# Nanobody design against a GFA family protein

Target, a GFA family protein from Actinomycetota: MAAREASCHCGQLRLEVAGDPFVVSMCHCLACKRRIGSAFGMQAAFTPDQVQIVGSFSDYLRVSDEADRKEHVFHFCPDCGSQVFYTEPDEPDLVVVSVGAFADSSFLPPTESGYDSRRHPWLAVPATIERHDGQ

Starting nanobody (VHH), numbered sequentially along the chain: QVQLVESGGGLVQAGGSLRLSCAASGSTIIFNVMGWYRQAPGKQREVVATSYDTGGTKYADSVKGRFTISRDNDKNTVDLQMNNLKPEDTADYYCRAVDFPGLYGPYDYWGQGTQVTVSS

In silico complex, binder last:
């Protein structure tokens, strides 16, 4: 099985990951842009069985503006501020890792693009990517 | 479309055993997650056991060592072997299956439930 490691900038928060994610997604929602400080978000989703967490992290709870009021708990390194992964209280079988935290240019490409209507007009995505306007 | 049907519930004396089975119909996909939840009267539904498509399993602390979850991907079933049953295990037991097609629309499916009553 493939083994991967995601980490915060300073290295104390690490996720040891076995196997492939079941999806790799782009997100263009404004909240993701603010959270990451990037023109878009990139996430890879795993089940908890695939992930071992090493180090400490602080939490930030966000309630979605969407009608479902979905809760996301973002986990970030208290020492350097990097957000490495998030979880959803209502979906305990989901662990979502920031693709950038793998620091690996060969990481799997995204297959979906969320909140695509908010994508910067100069940003191209693969022609075959599945596009969504919301959650 | 996808339907989950539980079976195997019933009345059993404390210390006894039951085996619950859940069959998924309407799809041949291998679910990312299959599992068992339970709900006792007046309480919130809680996770009992989870089986991941990677082969991993997870159990609630209250059932570790007594319950065993197993799945058969060829039959699209998930079973829960419950040994050394206690009155506290009395509940409606529900099968859950999850297929994550993407972050923007995960699908989960629930069965209708099967009653387990453990008499003292």
């Amino acid at each position: 099985m493939a083994a991967r490691e995601a980490s915060c900038h300073c290295g104390q928060l690490r996720l040891e990951v076995a196997g492939d994610p079941f999806v790799v997604s782009m997100c263009h929602c404004l909240a993701c842009k603010r959270r990451i400080g990037s023109a878009f978000g990139m996430q890879a989703a795993f089940t908890p069985d695939q992930v071992q967490i090493v180090g400490s992290f602080s939490d930030y709870l966000r309630v979605s503006d969407e009608a479902d009021r979905k809760e996301h708990v973002f986990h970030f390194c208290p020492d350097c501020g990097s957000q490495v992964f998030y979880t959803e209280p209502d979906e305990p079988d989901l662990v979502v890792v920031s693709v950038g935290a793998f620091a690996d240019s060969s990481f799997l490409p995204p297959t979906e693009s969320g909140y695509d209507s908010r994508r910067h007009p100069w940003l191209a995505v693969p022609a075959t990517i599945e596009r969504h306007d919301g959650q | 479309q996808v339907q989950l049907v539980e079976s195997g519930g019933g009345l059993v004396q404390a210390g006894g055993s039951l085996r619950l089975s859940c069959a998924a119909s309407g799809s041949t996909i291998i679910f990312n997650v299959m599992g068992w939840y339970r709900q006792a009267p007046g309480k919130q539904r809680e996770v009992v056991a989870t089986s991941y498509d990677t082969g991993g399993t997870k159990y609630a602390d209250s059932v570790k060592g007594r319950f065993t979850i197993s799945r058969d991907n060829d039959k699209n079933t998930v079973d829960l072997q419950m040994n050394n049953l206690k009155p506290e295990d009395t509940a409606d037991y529900y099968c859950r299956a999850v297929d994550f097609p993407g972050l923007y629309g995960p699908y989960d499916y629930w069965g209708q439930g099967t009653q387990v009553t453990v008499s003292s």

All structures and binding outcomes here are computed predictions, not laboratory measurements.

## Round 1: Phe100Leu and Gly102Arg

This round tries Phe100Leu and Gly102Arg in the binder's CDR3 loop; relative to the starting design, which is the first baseline, predicted binding deteriorates. An aromatic ring becomes a smaller aliphatic group, and a flexible glycine becomes a long, positively charged residue. Neither design can be placed reliably on the target, so contacts cannot explain the result.

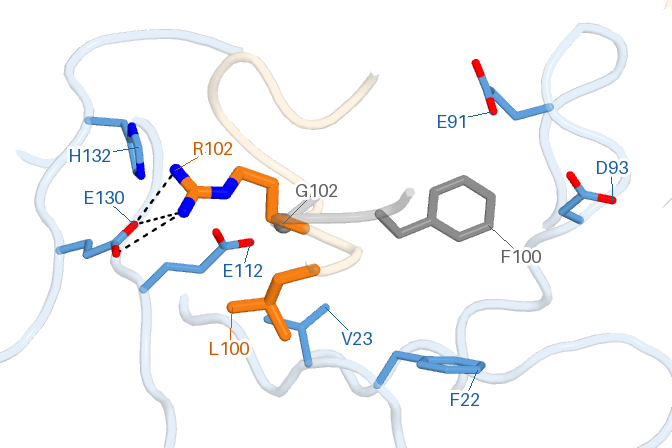
Phe100Leu and Gly102Arg, with old side chains in gray, new ones in orange and target residues in blue, including Phe22, Val23, Glu91 and Glu112. Each close-up shows one of several predicted models, with close polar atoms joined by dashes; the text follows the consensus of the predictions, so the two can differ.

## Round 2: Val33Ala and Tyr52Val

With Val33Ala and Tyr52Val, the modelled interaction is undermined. Both changes shrink a binder side chain, in CDR1 and CDR2 respectively, and the second removes a ring and a hydroxyl. The binding geometry remains uncertain, and the effects of the two cannot be separated. Both are dropped.

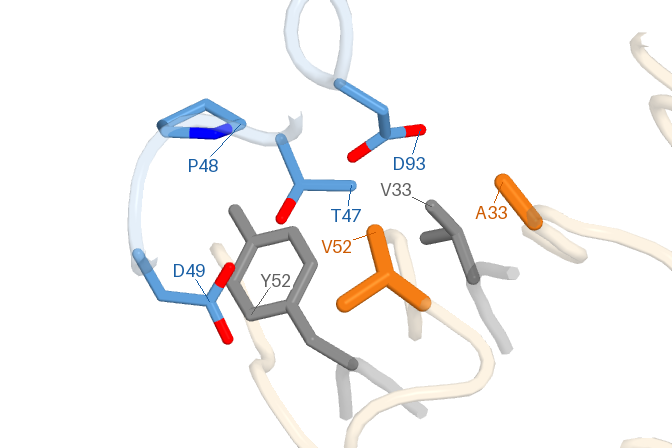
Val33Ala and Tyr52Val, with target residues Thr47, Pro48, Asp49 and Asp93.

## Round 3: Arg96Gln

Arg96Gln appears to impair predicted binding to the target. It replaces a positive charge at the base of CDR3 with a shorter, neutral amide. Arginine's charge or reach may be useful here, but without a dependable pose no partner can be assigned to it. The baseline keeps Arg96.

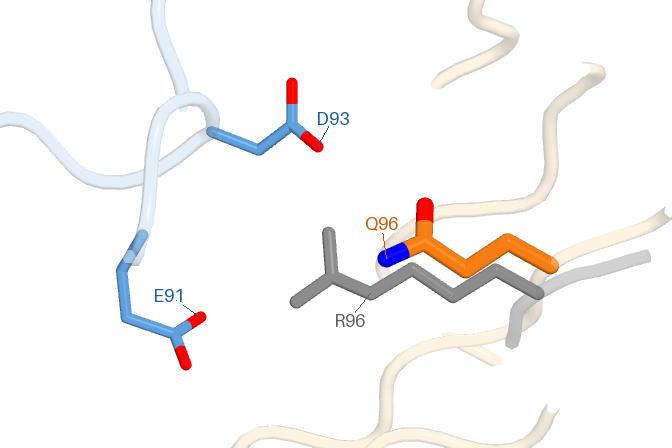
Arg96Gln, with target residues Glu91 and Asp93.

## Round 4: Leu103Ile and Tyr104Asn

Relative to the baseline, Leu103Ile and Tyr104Asn are predicted to make the nanobody a poorer binder. In CDR3, the first moves a side-chain branch closer to the backbone, and the second trades a broad ring for a small polar group. Lost packing is plausible, but the complex is too uncertain to show it. Neither change is kept.

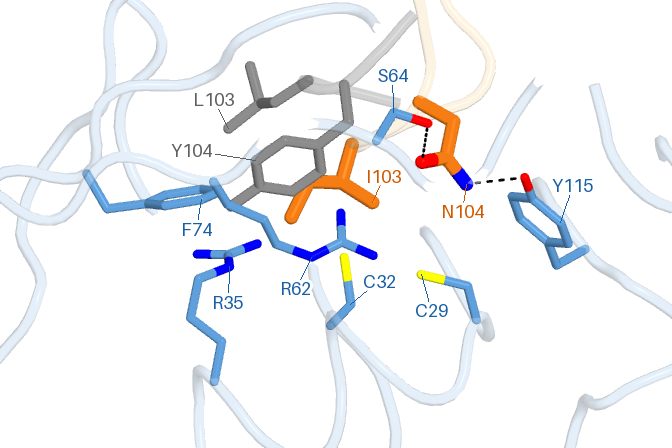
Leu103Ile and Tyr104Asn, with the old binder laid onto the new pose and target residues including Cys29, Arg35, Phe74 and Tyr115.

## Round 5: Arg96Lys and Gly102Lys

Next come Arg96Lys and Gly102Lys; compared with the baseline, computed binding declines. Lysine preserves the charge at binder position 96, without arginine's flat hydrogen-bonding head, and adds a charge at 102. There are still no trustworthy contacts to interpret, and the starting design remains the baseline.

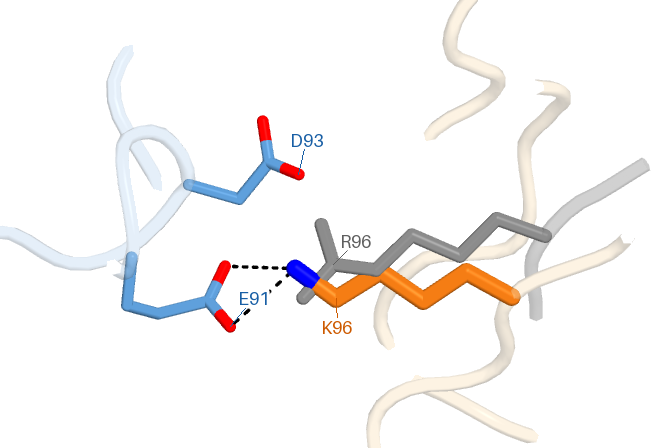
Arg96Lys, with target residues Glu91 and Asp93.

## Round 6: Tyr52Asn

Due to Tyr52Asn, the predicted interaction is weakened. Asparagine can still form hydrogen bonds, but it is shorter and has no ring. Together with round 2, this suggests that tyrosine's size or shape matters in CDR2, although the binder's placement is unresolved. Tyr52 stays.

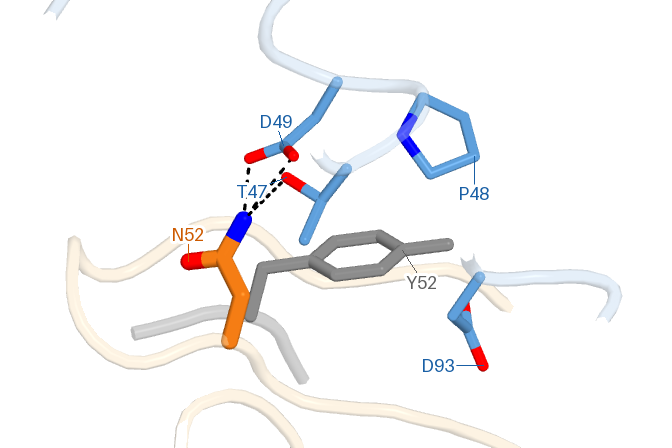
Tyr52Asn, with target residues Thr47, Pro48, Asp49 and Asp93.

## Round 7: Pro106Arg

Pro106Arg appears to improve predicted binding greatly. The proline version has no well-defined position on the target, whereas this variant settles into one, with Arg106 in CDR3 forming a salt bridge to target Glu88. The arginine also lies near target Lys70, a like charge that seems to be tolerated.

The salt bridge probably helps anchor the loop, and removing proline's backbone constraint may also let CDR3 take a shape that fits. This design becomes the baseline.

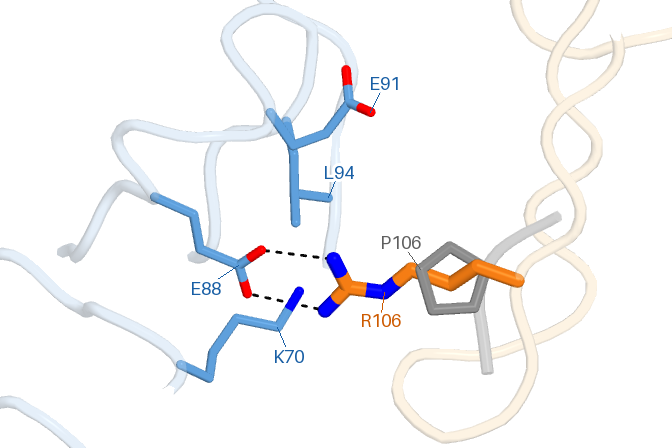
Pro106Arg, with target residues Lys70, Glu88, Glu91 and Leu94.

## Round 8: Thr50Asn and Gly102Tyr

Against the new baseline, Thr50Asn and Gly102Tyr are expected to make a far poorer binder. Beforehand, Thr50 in CDR2 only grazes target Asp93, and Gly102 makes marginal contact with target Val23 and Glu112. Afterwards, the nanobody has no reliable placement. A tyrosine may be too large for the space beside the glycine, though the asparagine could equally be responsible. Both changes are discarded.

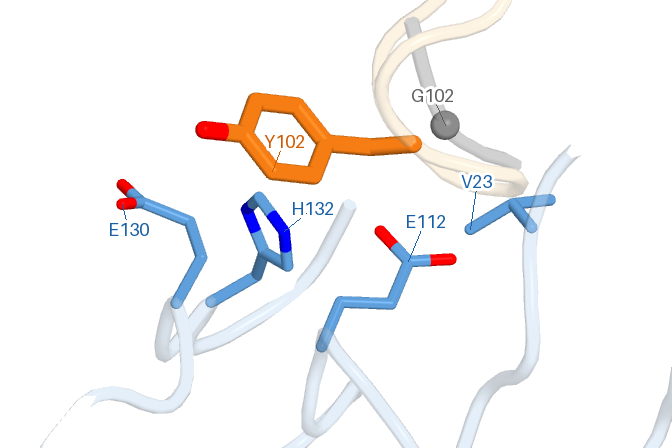
Gly102Tyr, with target residues Val23, Glu112, Glu130 and His132.

## Round 9: Tyr52Thr and Phe100Arg

The changes here are Tyr52Thr and Phe100Arg; relative to the baseline, modelled binding deteriorates sharply. In the baseline, binder Tyr52 rests against target Thr47, Pro48, Asp49 and Asp93 and hydrogen bonds to Asp93. Binder Phe100 lies against target Phe22 and Glu91. With both rings gone, the pose becomes uncertain, probably because neither a short threonine nor a flexible arginine reproduces that packing. The baseline is unchanged.

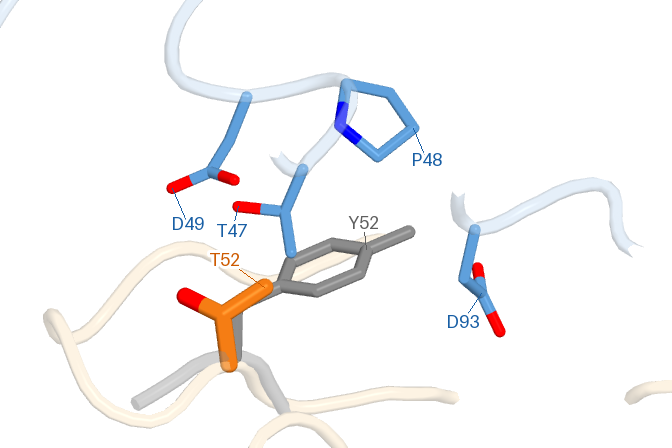
Tyr52Thr, with the variant laid onto the earlier design's pose and target residues Thr47, Pro48, Asp49 and Asp93.

## Round 10: Tyr52Ser

Due to Tyr52Ser, the computed interaction is severely undermined. This change alone is enough to unsettle the pose. Serine retains a hydroxyl, but is probably too short to offer it to target Asp93 or to cover the stretch from Thr47 to Asp49 as tyrosine does. The baseline again keeps Tyr52.

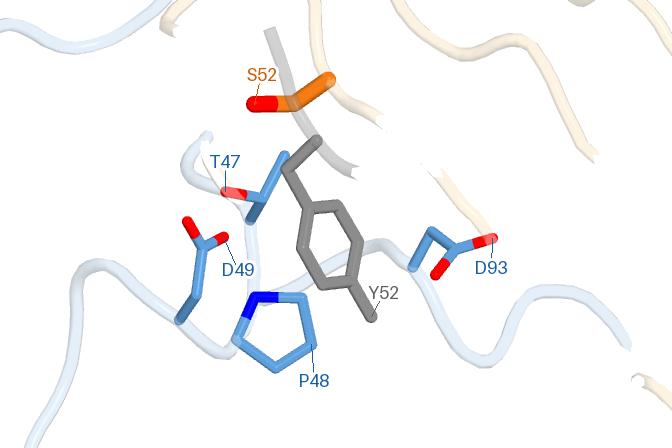
Tyr52Ser, with target residues Thr47, Pro48, Asp49 and Asp93.

## Round 11: Gly102Ser and Gly105His

Gly102Ser and Gly105His appear to improve modelled binding. Where Gly102 only brushes the target, Ser102 forms a hydrogen bond to target Glu112. Gly105 has no consistent partner, but His105 sits against target His132. Elsewhere, binder Leu103 loses contact with target Ala45, and binder Asp108 comes near the like charge of target Glu91.

The new contacts seem to outweigh these costs, and replacing two glycines may also steady the loop. Neither change can be credited alone, and both enter the baseline.

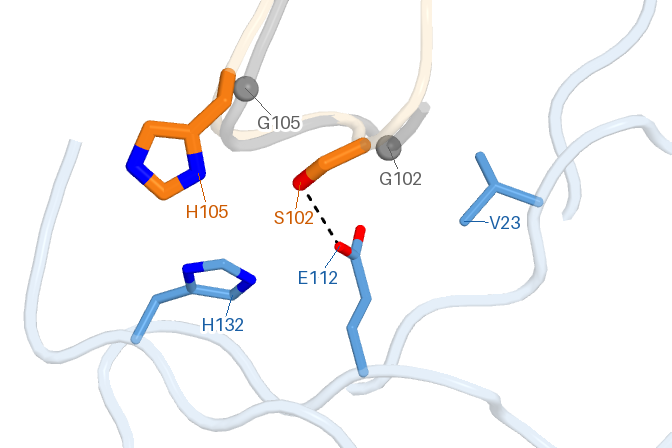
Gly102Ser and Gly105His, with target residues Val23, Glu112 and His132.

## Round 12: Tyr52Phe and Gly56Asp

Relative to the baseline, Tyr52Phe and Gly56Asp give a much poorer predicted binder, with no dependable pose. Phenylalanine keeps the ring but lacks the hydroxyl for bonding to target Asp93. Binder Gly56 lightly touches target Asp49, so an aspartate there could bring two negative charges together. Either effect in CDR2 could account for the loss, and both changes are dropped.

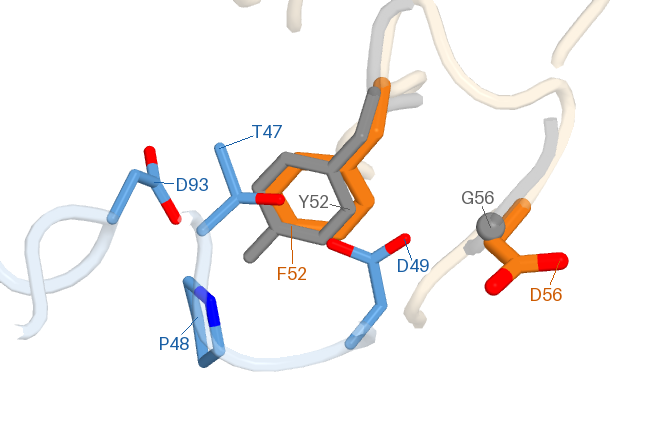
Tyr52Phe and Gly56Asp, with target residues Thr47, Pro48, Asp49 and Asp93.

## Round 13: Ile30Thr

This round tries Ile30Thr; compared with the baseline, predicted binding stays about the same. Neither residue at this CDR1 position makes lasting contact with the target, which likely explains why a smaller, more polar side chain matters so little. The baseline retains Ile30.

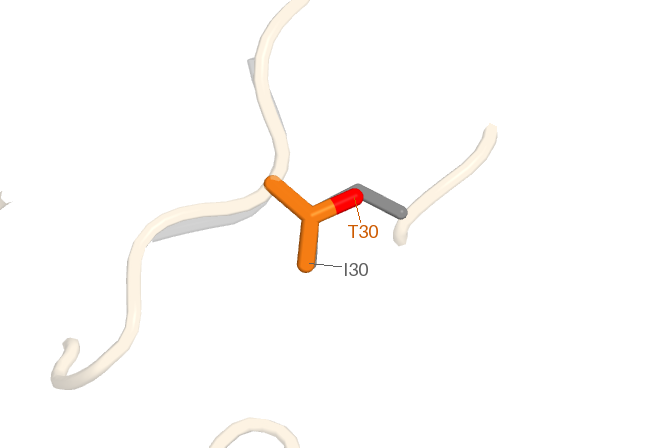
Ile30Thr, with no target residue close enough to be drawn.

## Round 14: Leu103Val

With Leu103Val, the modelled interaction is weakened. Binder Leu103 nestles against target Leu94 and Val96 and makes a backbone hydrogen bond to target Glu112. Valine keeps that bond but loses both hydrophobic contacts, and neighbouring binder Tyr104 no longer packs against target His132. The shorter side chain probably cannot reach the nonpolar patch. Leu103 is retained.

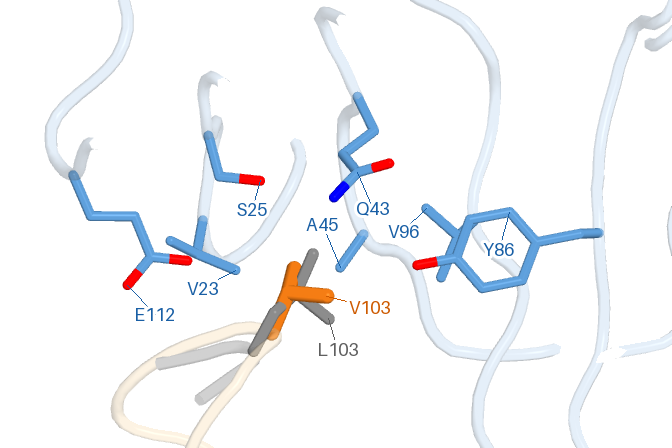
Leu103Val, with target residues including Val23, Gln43, Val96 and Glu112.

## Round 15: Val98Arg and Tyr104Trp

Val98Arg and Tyr104Trp appear to strengthen predicted binding. Binder Val98 has no stable target contact, whereas Arg98 forms a salt bridge with target Glu91. Binder Tyr104 hydrogen bonds to the backbone of target Met26 and lies against Glu112, Gly114, Tyr115 and His132. The larger Trp104 gives up that bond and the Tyr115 contact, keeps the others, and extends to target Ser25, Cys27 and Gln135.

Nearby contacts rearrange. Binder Arg106 gains a salt bridge to target Glu91, and binder Leu103 now meets target Val23. Meanwhile, binder Arg96 loses its salt bridges to target Glu91 and Asp93, and binder Phe100 loses contact with Glu91. The gain may come from broader aromatic packing, the new charge pairing, or both. The two changes are kept.

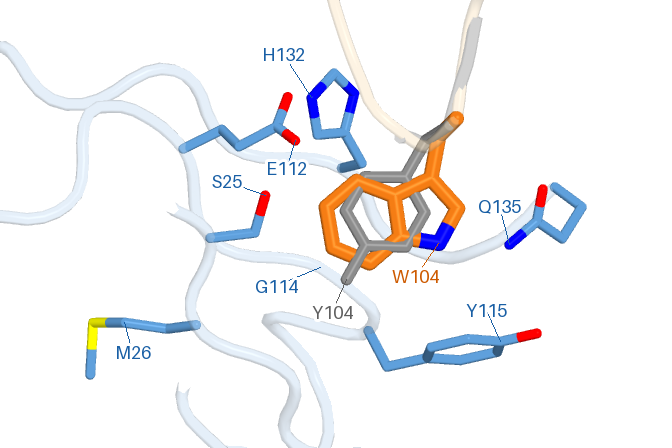
Tyr104Trp, with target residues including Ser25, Met26, Glu112, His132 and Gln135.

## Best design

The design from round 15 is the best overall. It carries Val98Arg, Gly102Ser, Tyr104Trp, Gly105His and Pro106Arg, all in CDR3. Its interface is confidently modelled, and it is predicted to bind far better than the starting nanobody.

Final sequence: QVQLVESGGGLVQAGGSLRLSCAASGSTIIFNVMGWYRQAPGKQREVVATSYDTGGTKYADSVKGRFTISRDNDKNTVDLQMNNLKPEDTADYYCRARDFPSLWHRYDYWGQGTQVTVSS

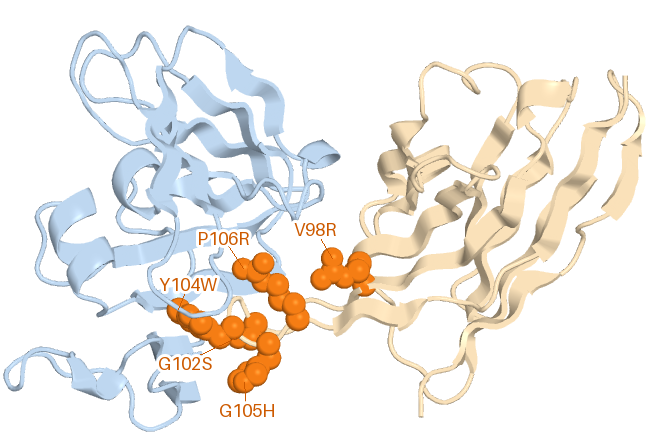
The whole final complex, with the target in pale blue, the binder in pale orange and side chains that differ from the start as orange spheres.

## What this target wants from a binder

The predictions favor positive charge placed opposite target Glu88 and Glu91. Binder Arg106 pairs with both and is the only change to give a large gain by itself, while Arg98 also engages Glu91. Charge is not a general remedy, since the paired changes that put it at binder position 100 or 102 all fare worse.

In the middle of CDR3, they favor large packing surfaces: Phe100 against target Phe22, Leu103 reaching target Val23, Gln43 and Leu94, and Trp104 and His105 around target His132. Position 102 seems to suit a small hydrogen-bond donor facing target Glu112, although it is never changed alone.

In CDR2, they favor tyrosine at 52, which covers target Thr47 to Asp49 and bonds to Asp93. Every variant that replaces it has weaker predicted binding. Alongside it, binder Thr54 hydrogen bonds to target Asp49 and touches Gln50, and Val33 in CDR1 rests against target Asp93.

The predictions argue against replacing Tyr52, shortening Leu103 or leaving proline at 106, and in the starting design they disfavor glutamine at 96. More tentatively, because the evidence comes from paired changes, they argue against a bulky residue at binder position 102 and an acidic one at 56, beside target Asp49.